The binder covered a patch near the amino terminus of a thioesterase from an unclassified Streptomyces, a surface made of helical segments, adjoining loops and the edge of a strand. The binder was a nanobody (VHH) of 121 residues. All structures and binding outcomes described here came from computational prediction, and none was measured experimentally.

Target sequence: MDPQTAQKILVDNFAPWVLDLNLTVEEVGARHAVLRLPWDARLARDGGGMSGQAMMAAADTATVIAVSAARDAYGPMTTVQQSTSFQRPVVGADVLVDARVTKLGRRMAFAEITLTAEGADEPAARASTVYALLG

Starting nanobody sequence: QVQLVESGGGLVQAGGSLRLSCAASGYTSGLRTMGWFRQAPGKEREGVAAMLLNIDIPLYADSVKGRFTISRDKGKNTVYLQMDSLKPEDTATYYCAASDVYRFLKGYDHWGQGTQVTVSS

A model of the two together, with the target as the first chain:
Amino acid sequence: MDPQTAQKILVDNFAPWVLDLNLTVEEVGARHAVLRLPWDARLARDGGGMSGQAMMAAADTATVIAVSAARDAYGPMTTVQQSTSFQRPVVGADVLVDARVTKLGRRMAFAEITLTAEGADEPAARASTVYALLG
Amino acid sequence: QVQLVESGGGLVQAGGSLRLSCAASGYTSGLRTMGWFRQAPGKEREGVAAMLLNIDIPLYADSVKGRFTISRDKGKNTVYLQMDSLKPEDTATYYCAASDVYRFLKGYDHWGQGTQVTVSS
Repeated sequence: MDPQTAQKILVDNFAPWVLDLNLTVEEVGARHAVLRLPWDARLARDGGGMSGQAMMAAADTATVIAVSAARDAYGPMTTVQQSTSFQRPVVGADVLVDARVTKLGRRMAFAEITLTAEGADEPAARASTVYALLG
Repeated sequence: QVQLVESGGGLVQAGGSLRLSCAASGYTSGLRTMGWFRQAPGKEREGVAAMLLNIDIPLYADSVKGRFTISRDKGKNTVYLQMDSLKPEDTATYYCAASDVYRFLKGYDHWGQGTQVTVSS
């Protein structure tokens, strides 16, 4: 799966409010994807940091792209679980959302995600996800 | 506050080519996508192609992939649709559309007036 195909999946298959994040596909590998969540003041909470809701939505969305890459196909799937830890604020910077499939079973996929402000040495947040594969 | 002006439509024989242009003016700094739609009489409007402006990614509907090419003039807010190997089923009014969001098939906020493309058999 190439980045242009992944970008098409992203813009074609998600709810309008998810599209409002303007996520772009930076990389797609055999079992991973890196998305960019651009800084937007509309995504900031009081105090100026990027909201946890935006980062959780980006992590969940990046999982779909990473799982689609691992399957070399886009198909029906749904989130079963996400756990996200927020470790430092993001202010005025794009976020690189690195989703890696740790296990791809017949009916379930497992991924780990790091969310890193561009230019930072350490992630701002980490997530894990479980997806059901519905077809 | 964004105005879109299409040009380049016309009558062409099957197998021929046309190039459509769409120029955007007004408040264009926030635009993320410019795209092309078409509507034939009695049919619903359908997406044809889109350009994701800041990342320069073209997207195509399956019905036109390999025959149509979307491109942009990077110094201007102008996109082009090169339509090759035209078929009678490509006959439609072609509309330019624009959005502040990366999109393909839905949710465009700004629309042009349309330009007619007629492909004779």

Residues were numbered sequentially along each chain, without an antibody numbering scheme. In the starting model, the binder's CDR2 lay against target Gln4, Gln7, Lys8 and Thr24, while its CDR3 reached target Lys8, Asp12, Leu19, Asp20, Asn22 and Thr24. Each trial made one substitution in the running best, which was initially the starting design.

Trial 1 tested Leu59→Gln in CDR2, where the leucine had rested against target Lys8. Predicted binding deteriorated sharply. The variant could not be placed on the target with confidence, so no new contacts could be assigned. Lysine carries its charge at the end of a hydrocarbon stem, and a polar amide was probably a poor replacement for the leucine covering that stem.

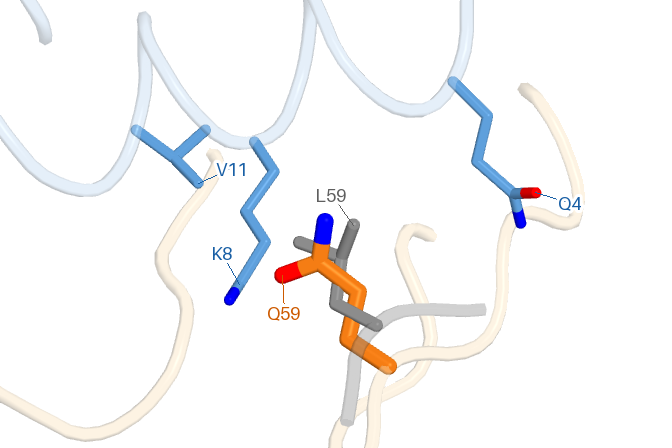
Leu59→Gln with target Gln4, Lys8 and Val11; in the close-ups, the old side chain is gray, the new one orange and the target's residues blue. Each close-up shows one of several predicted models, with close polar atoms joined by dashes; the text follows the consensus of the predictions, so the two can differ.

Trial 2 made Pro58→Ala at the neighboring CDR2 position, whose proline only grazed target Gln4. Following this substitution, the binder was predicted to bind about as strongly as before, and proline was retained. The alanine made no consistent contact with the target. The ring apparently contributed little, either as a contact or as a restraint on the loop.

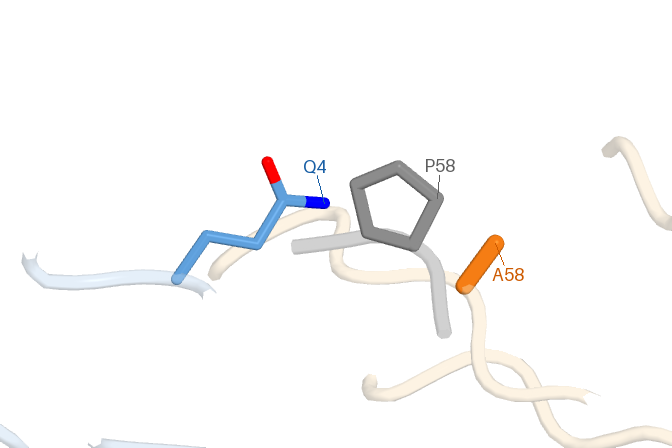
Pro58→Ala with target Gln4.

Trial 3 introduced Ile57→Leu, replacing a CDR2 residue that lay against target Gln4 and Gln7. The predicted comparison with the running best was roughly a tie, and isoleucine stayed. The leucine touched Gln7, and the binder shifted on the target. Binder Arg32 gained a salt bridge to target Asp20, Leu59 reached target Gln7, and Tyr60 formed a backbone hydrogen bond to target Lys8. Meanwhile, binder Val101 left target Leu19, and Tyr102 lost its hold on target Asn22 and Thr24. These gains and losses may have offset one another.

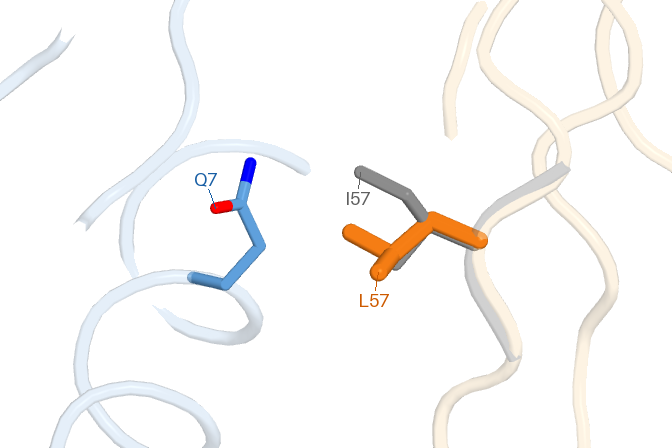
Ile57→Leu with target Gln7, the old binder superimposed on the new pose.

Trial 4 examined Tyr102→Gln in CDR3. The tyrosine had leaned on target Asn22 and Thr24 and made a backbone hydrogen bond to Asn22. Predicted binding improved greatly, and the variant became the running best. The glutamine lay against target Val11 and Leu19 and hydrogen-bonded to Asn22. In CDR2, Leu52 gained contact with target Val11, Ile55 with Asn22 and Ile57 with Thr24, although Ile57 left target Gln4 and CDR3 Val101 left target Leu19. Glutamine seemed suited to this mixed surface, offering methylene groups to the nonpolar residues and an amide to the asparagine. Removing the bulky ring may also have let CDR2 settle more closely.

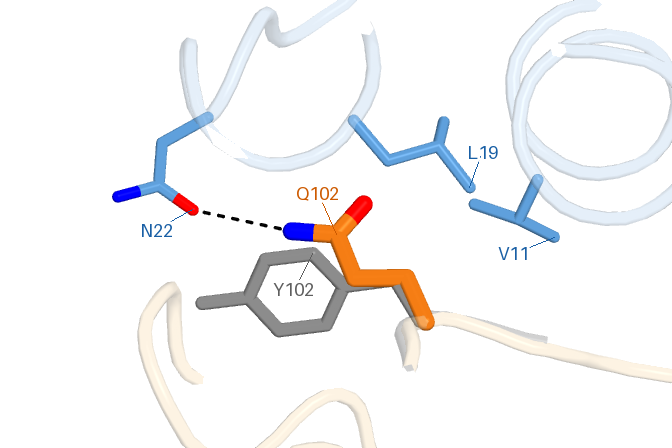
Tyr102→Gln with target Val11, Leu19 and Asn22, the old binder superimposed on the new pose.

Trial 5 applied Val101→Ile to the adjacent CDR3 residue, which now sat against target Pro16. With this substitution, the binder was expected to bind about as well as before, so valine was kept. The isoleucine touched the same proline and found no additional partner. Either branched, nonpolar side chain appeared adequate for this contact.

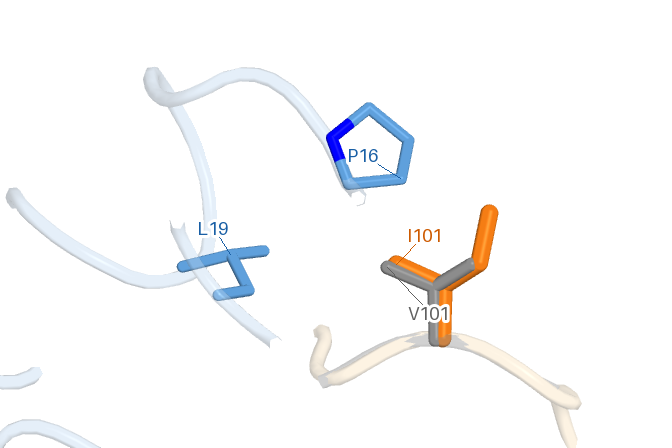
Val101→Ile with target Pro16 and Leu19.

Trial 6 tested Phe104→Thr in CDR3, where the phenylalanine had rested on target Lys8 and made a backbone hydrogen bond to target Asp12. In the prediction, the running best held a large advantage. The threonine nevertheless touched Lys8, Val11 and Asp12 and hydrogen-bonded to Asp12, and binder Lys65 gained a hydrogen bond to target Gln4. Elsewhere, binder Asp62 lost its salt bridge to target Lys8, Gln102 lost its hydrogen bond to target Asn22, and Leu59 left target Gln4. The broad aromatic ring probably covered the lysine stem and supported the surrounding interface in a way that a small polar residue could not, despite its new local contacts.

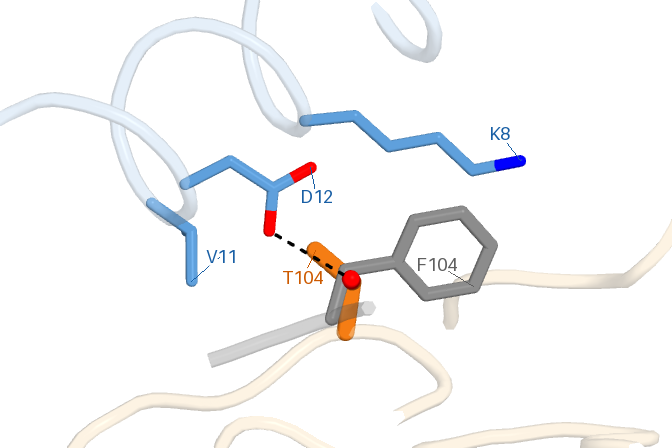
Phe104→Thr with target Lys8, Val11 and Asp12.

Trial 7 made Leu52→Phe at a CDR2 position in contact with target Val11. Modelled binding fell steeply, and the substitution was discarded. No reliable bound arrangement emerged for the variant. Since the side chain remained hydrophobic, size or shape was the likelier cause: a rigid ring may not have fitted the space that leucine occupied beside the valine.

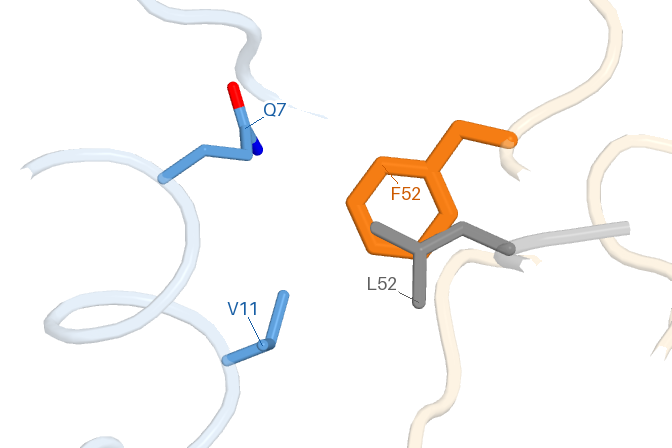
Leu52→Phe with target Gln7 and Val11.

Trial 8 introduced Ile55→Phe, also in CDR2, where the isoleucine had lain across target Asn22 and Thr24. The resulting binder was predicted to bind much more weakly, and isoleucine was retained. Its position on the target was again too uncertain for contacts to be read. The larger ring may have crowded the site where the target's loop leads into the strand.

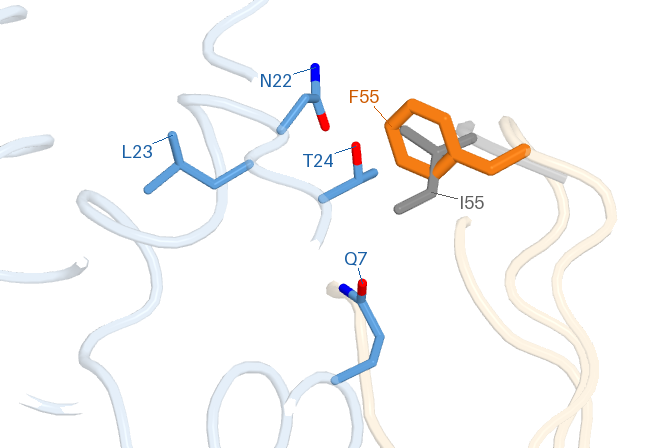
Ile55→Phe with target Gln7, Asn22, Leu23 and Thr24.

Trial 9 examined Gln102→Glu, altering the CDR3 residue that touched target Val11 and Leu19 and hydrogen-bonded to target Asn22. The predicted advantage went to the running best. The glutamate kept the Val11 contact but lost both Leu19 and the bond to Asn22, and a new salt bridge between binder Arg32 and target Asp20 did not compensate. Glutamate has nearly the shape of glutamine, but it cannot ordinarily donate a side-chain hydrogen bond, and its charge is costly to bury against nonpolar groups. Taken with the tyrosine result, this suggested that the site favored a side chain that was both slender and neutral.

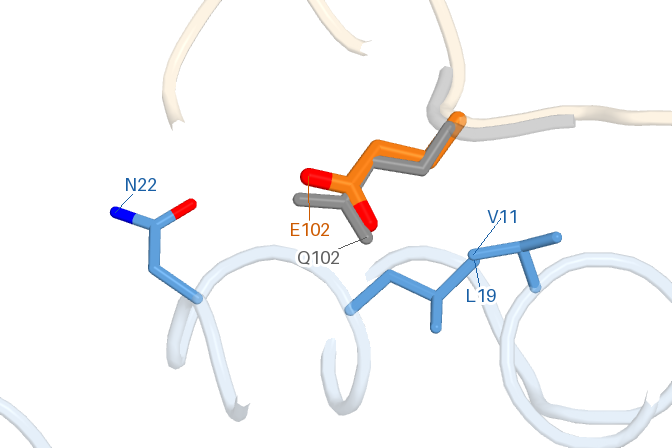
Gln102→Glu with target Val11, Leu19 and Asn22.

Trial 10 applied Ile57→Asn to CDR2, where the isoleucine now spanned target Gln7 and Thr24. Predicted binding deteriorated, and the running best was unchanged. The asparagine only brushed Gln7 and no longer lay against Thr24. Because leucine had been tolerated here in the starting design, the position seemed to need nonpolar bulk more than one exact shape. Although both target residues were polar, their carbon atoms offered a surface that an aliphatic side chain could cover.

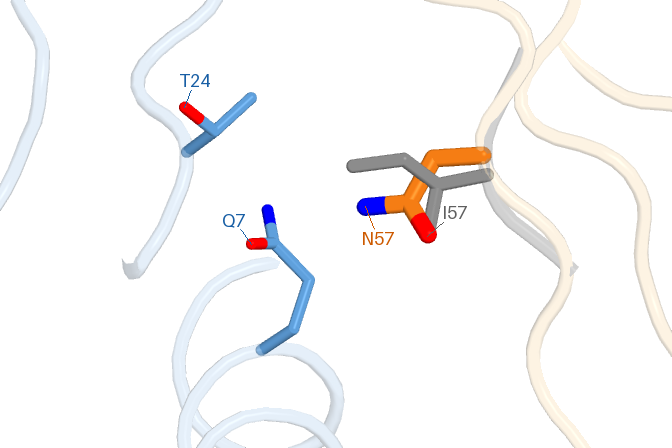
Ile57→Asn with target Gln7 and Thr24.

Trial 11 tested Leu59→Glu, at a stage when this CDR2 leucine contacted target Gln4, Gln7 and Lys8. Following the substitution, the binder was predicted to bind far more weakly, and leucine stayed. The glutamate touched Lys8 and formed a salt bridge with it, but also came close to the negative charge of target Asp12. The binder moved, separating Leu52 from target Val11, Ile55 from Asn22 and Ile57 from Thr24. New contacts formed from binder Arg32 to target Asn22, Ile55 to Gln7 and Ile57 to Gln4. Repulsion may have contributed, but neutral glutamine had also fared badly here, so the loss of leucine's hydrophobic surface was the simpler explanation for both results.

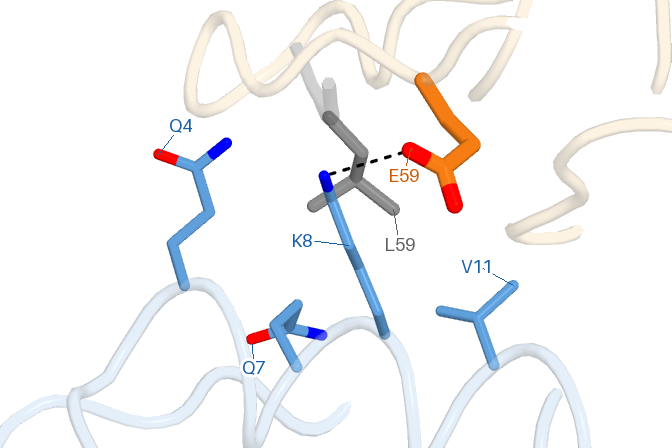
Leu59→Glu with target Gln4, Gln7, Lys8 and Val11.

Trial 12 made Asp100→Ser in CDR3, replacing a residue with no persistent target contact. The prediction gave the advantage to the variant, which became the running best with Tyr102→Gln/Asp100→Ser. The serine made no persistent contact either, so the contacts did not explain the gain. An effect on the loop's conformation was possible, as was a benefit from removing negative charge from a binder facing target Asp12 and Asp20.

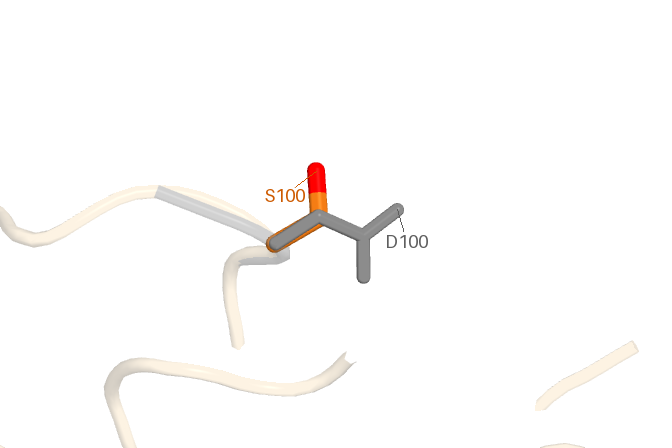
Asp100→Ser, with no target residue near enough to be drawn.

Trial 13 introduced Leu105→Ser in CDR3, where the leucine had engaged target Asp12 only through a backbone hydrogen bond. Computed binding improved, and the substitution was carried forward with the two already adopted. The serine preserved the backbone bond and added a side-chain hydrogen bond to Asp12, while binder Ile55 lost contact with target Thr24. The gain could have arisen from the new bond or from removing a bulky hydrophobic group beside a charged residue. This trial alone could not separate the two.

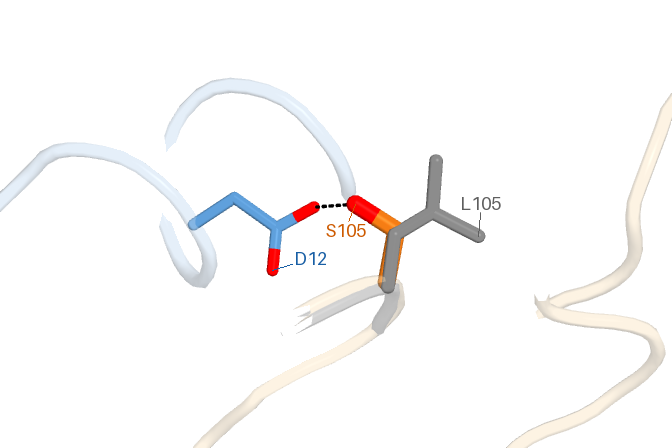
Leu105→Ser with target Asp12.

Trial 14 examined Ser105→Ala, removing the hydroxyl from the residue that bonded to target Asp12 through both backbone and side chain. The variant was predicted to bind about as strongly as before, and serine was retained. The alanine kept only the backbone bond, and binder Lys106 lost a hydrogen bond to the backbone of Asp12. The hydroxyl therefore appeared dispensable, pointing to the removal of leucine as the likelier source of the preceding gain.

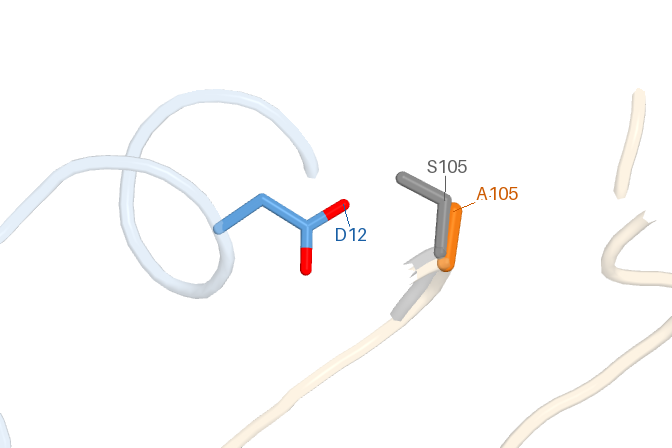
Ser105→Ala with target Asp12.

Trial 15 applied Arg103→Tyr to CDR3. The arginine, which had paired with target Asp20 in the starting model, now hydrogen-bonded to the backbone of target Val11. The running best was favored by a wide predicted margin. The tyrosine made only glancing contact with Val11 and Asp12, and binder Asn54 lost its hydrogen bond to target Asn22, although Ile55 regained target Thr24. Arginine's long, flexible side chain could probably deliver a donor to the target's backbone where a rigid ring could not. Losing a positive charge near acidic target residues may have added to the cost.

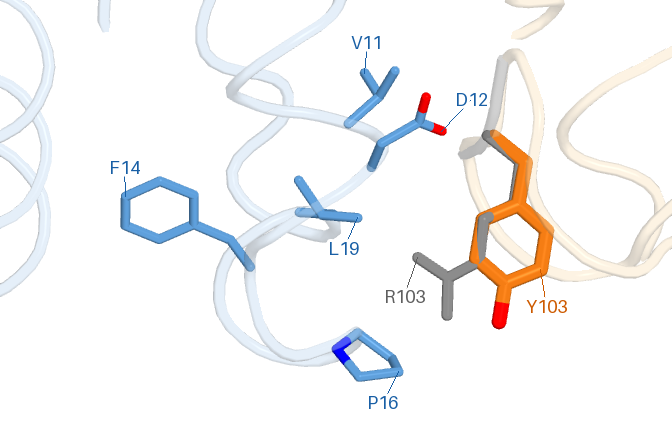
Arg103→Tyr with target Val11, Asp12, Phe14, Pro16 and Leu19.

Trial 16 tested Ser105→Gly, again replacing the CDR3 serine whose backbone and hydroxyl both bonded to target Asp12. Predicted binding held roughly steady, and serine remained in place. The glycine retained the backbone hydrogen bond. With serine, alanine and glycine performing alike, and serine outperforming leucine, the position seemed mainly to need a small residue that presented its backbone to the aspartate.

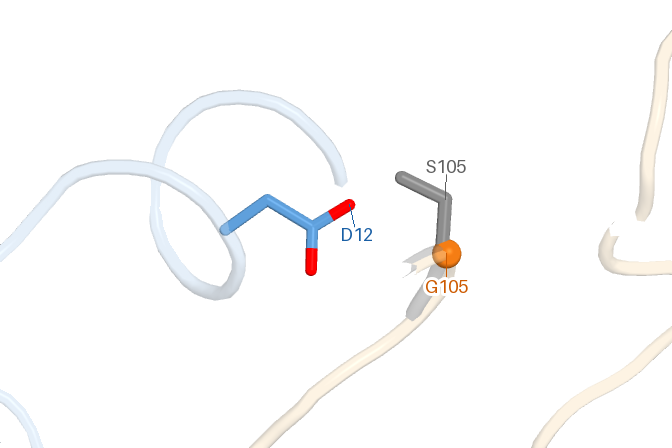
Ser105→Gly with target Asp12.

Trial 17 made Pro58→Ala in the current running best, where this CDR2 proline formed a backbone hydrogen bond to target Gln4. Binding after the substitution was expected to be about as strong as before, and proline was kept. The alanine was left with only marginal contact to Gln4. As in the starting design, the position appeared to contribute little, even though a hydrogen bond had been modelled there.

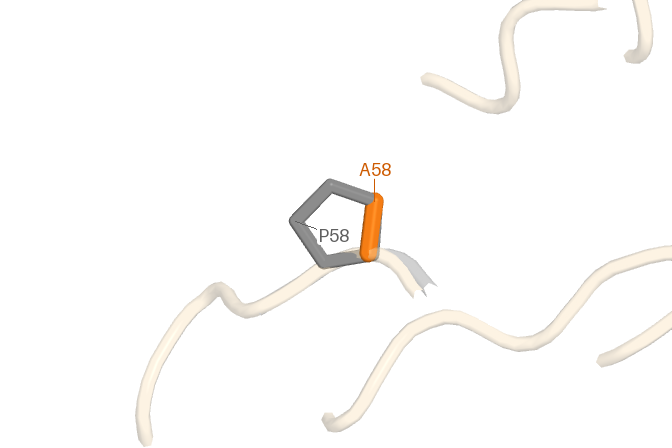
Pro58→Ala, with no target residue near enough to be drawn.

Trial 18 introduced Arg32→Lys in CDR1, where the arginine had no lasting contact with the target. The variant and the running best were approximately tied in predicted binding, so arginine stayed. The lysine formed a salt bridge with target Asp20. Exposed ion pairs often yield little because water already solvates both partners well, and the bridges from position 32 in trials 3 and 9 had likewise come without an overall gain.

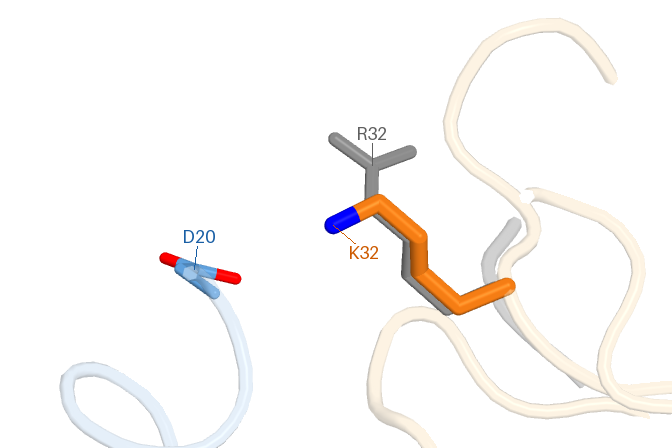
Arg32→Lys with target Asp20.

The best design overall was the one established in trial 13, carrying Asp100→Ser/Tyr102→Gln/Leu105→Ser, all in CDR3. It was predicted to bind far better than the starting design, and its interface was modelled with confidence.

Final nanobody sequence: QVQLVESGGGLVQAGGSLRLSCAASGYTSGLRTMGWFRQAPGKEREGVAAMLLNIDIPLYADSVKGRFTISRDKGKNTVYLQMDSLKPEDTATYYCAASSVQRFSKGYDHWGQGTQVTVSS

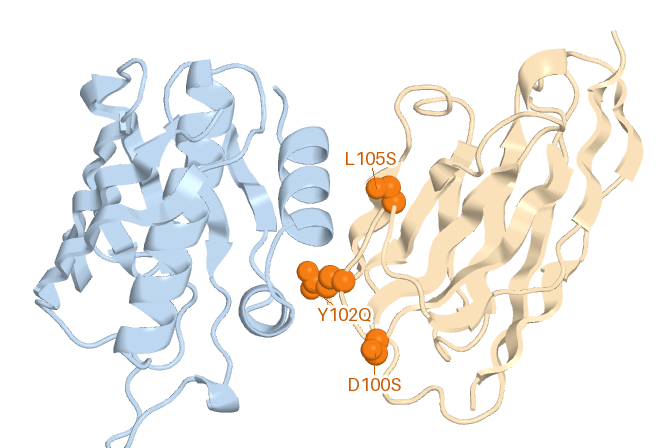
The whole final complex, with the target in pale blue, the binder in pale orange and the side chains that differ from the start as orange spheres.

The predictions favored a binder that covered the helical face around target Gln7, Lys8 and Val11 with nonpolar side chains and extended to Asn22 and Thr24. In CDR2, this meant Leu52 against Val11, Ile55 against Asn22, isoleucine or leucine at 57, and Leu59 across Gln7 and Lys8. In CDR3, they favored the neutral amide of Gln102 among target Val11, Leu19 and Asn22, Arg103 bonded to the backbone of Val11, and the ring of Phe104 on Lys8. A small residue was preferred at 105, where the backbone met target Asp12, and serine was preferred to aspartate at 100. Binder Asn54, Tyr60, Asp62, Lys65 and Lys106 supplied further polar contacts but were never varied, while positions 32, 58 and 101 tolerated the modest changes tried.

The predictions disfavored aromatic rings at binder positions 52, 55, 102 and 103, polar replacements at 57, 59 and 104, a negative charge at 102 and leucine at 105. An added salt bridge or hydrogen bond did not by itself signal stronger predicted binding, and the favored designs were those that preserved the close nonpolar fit around target Lys8 and Val11.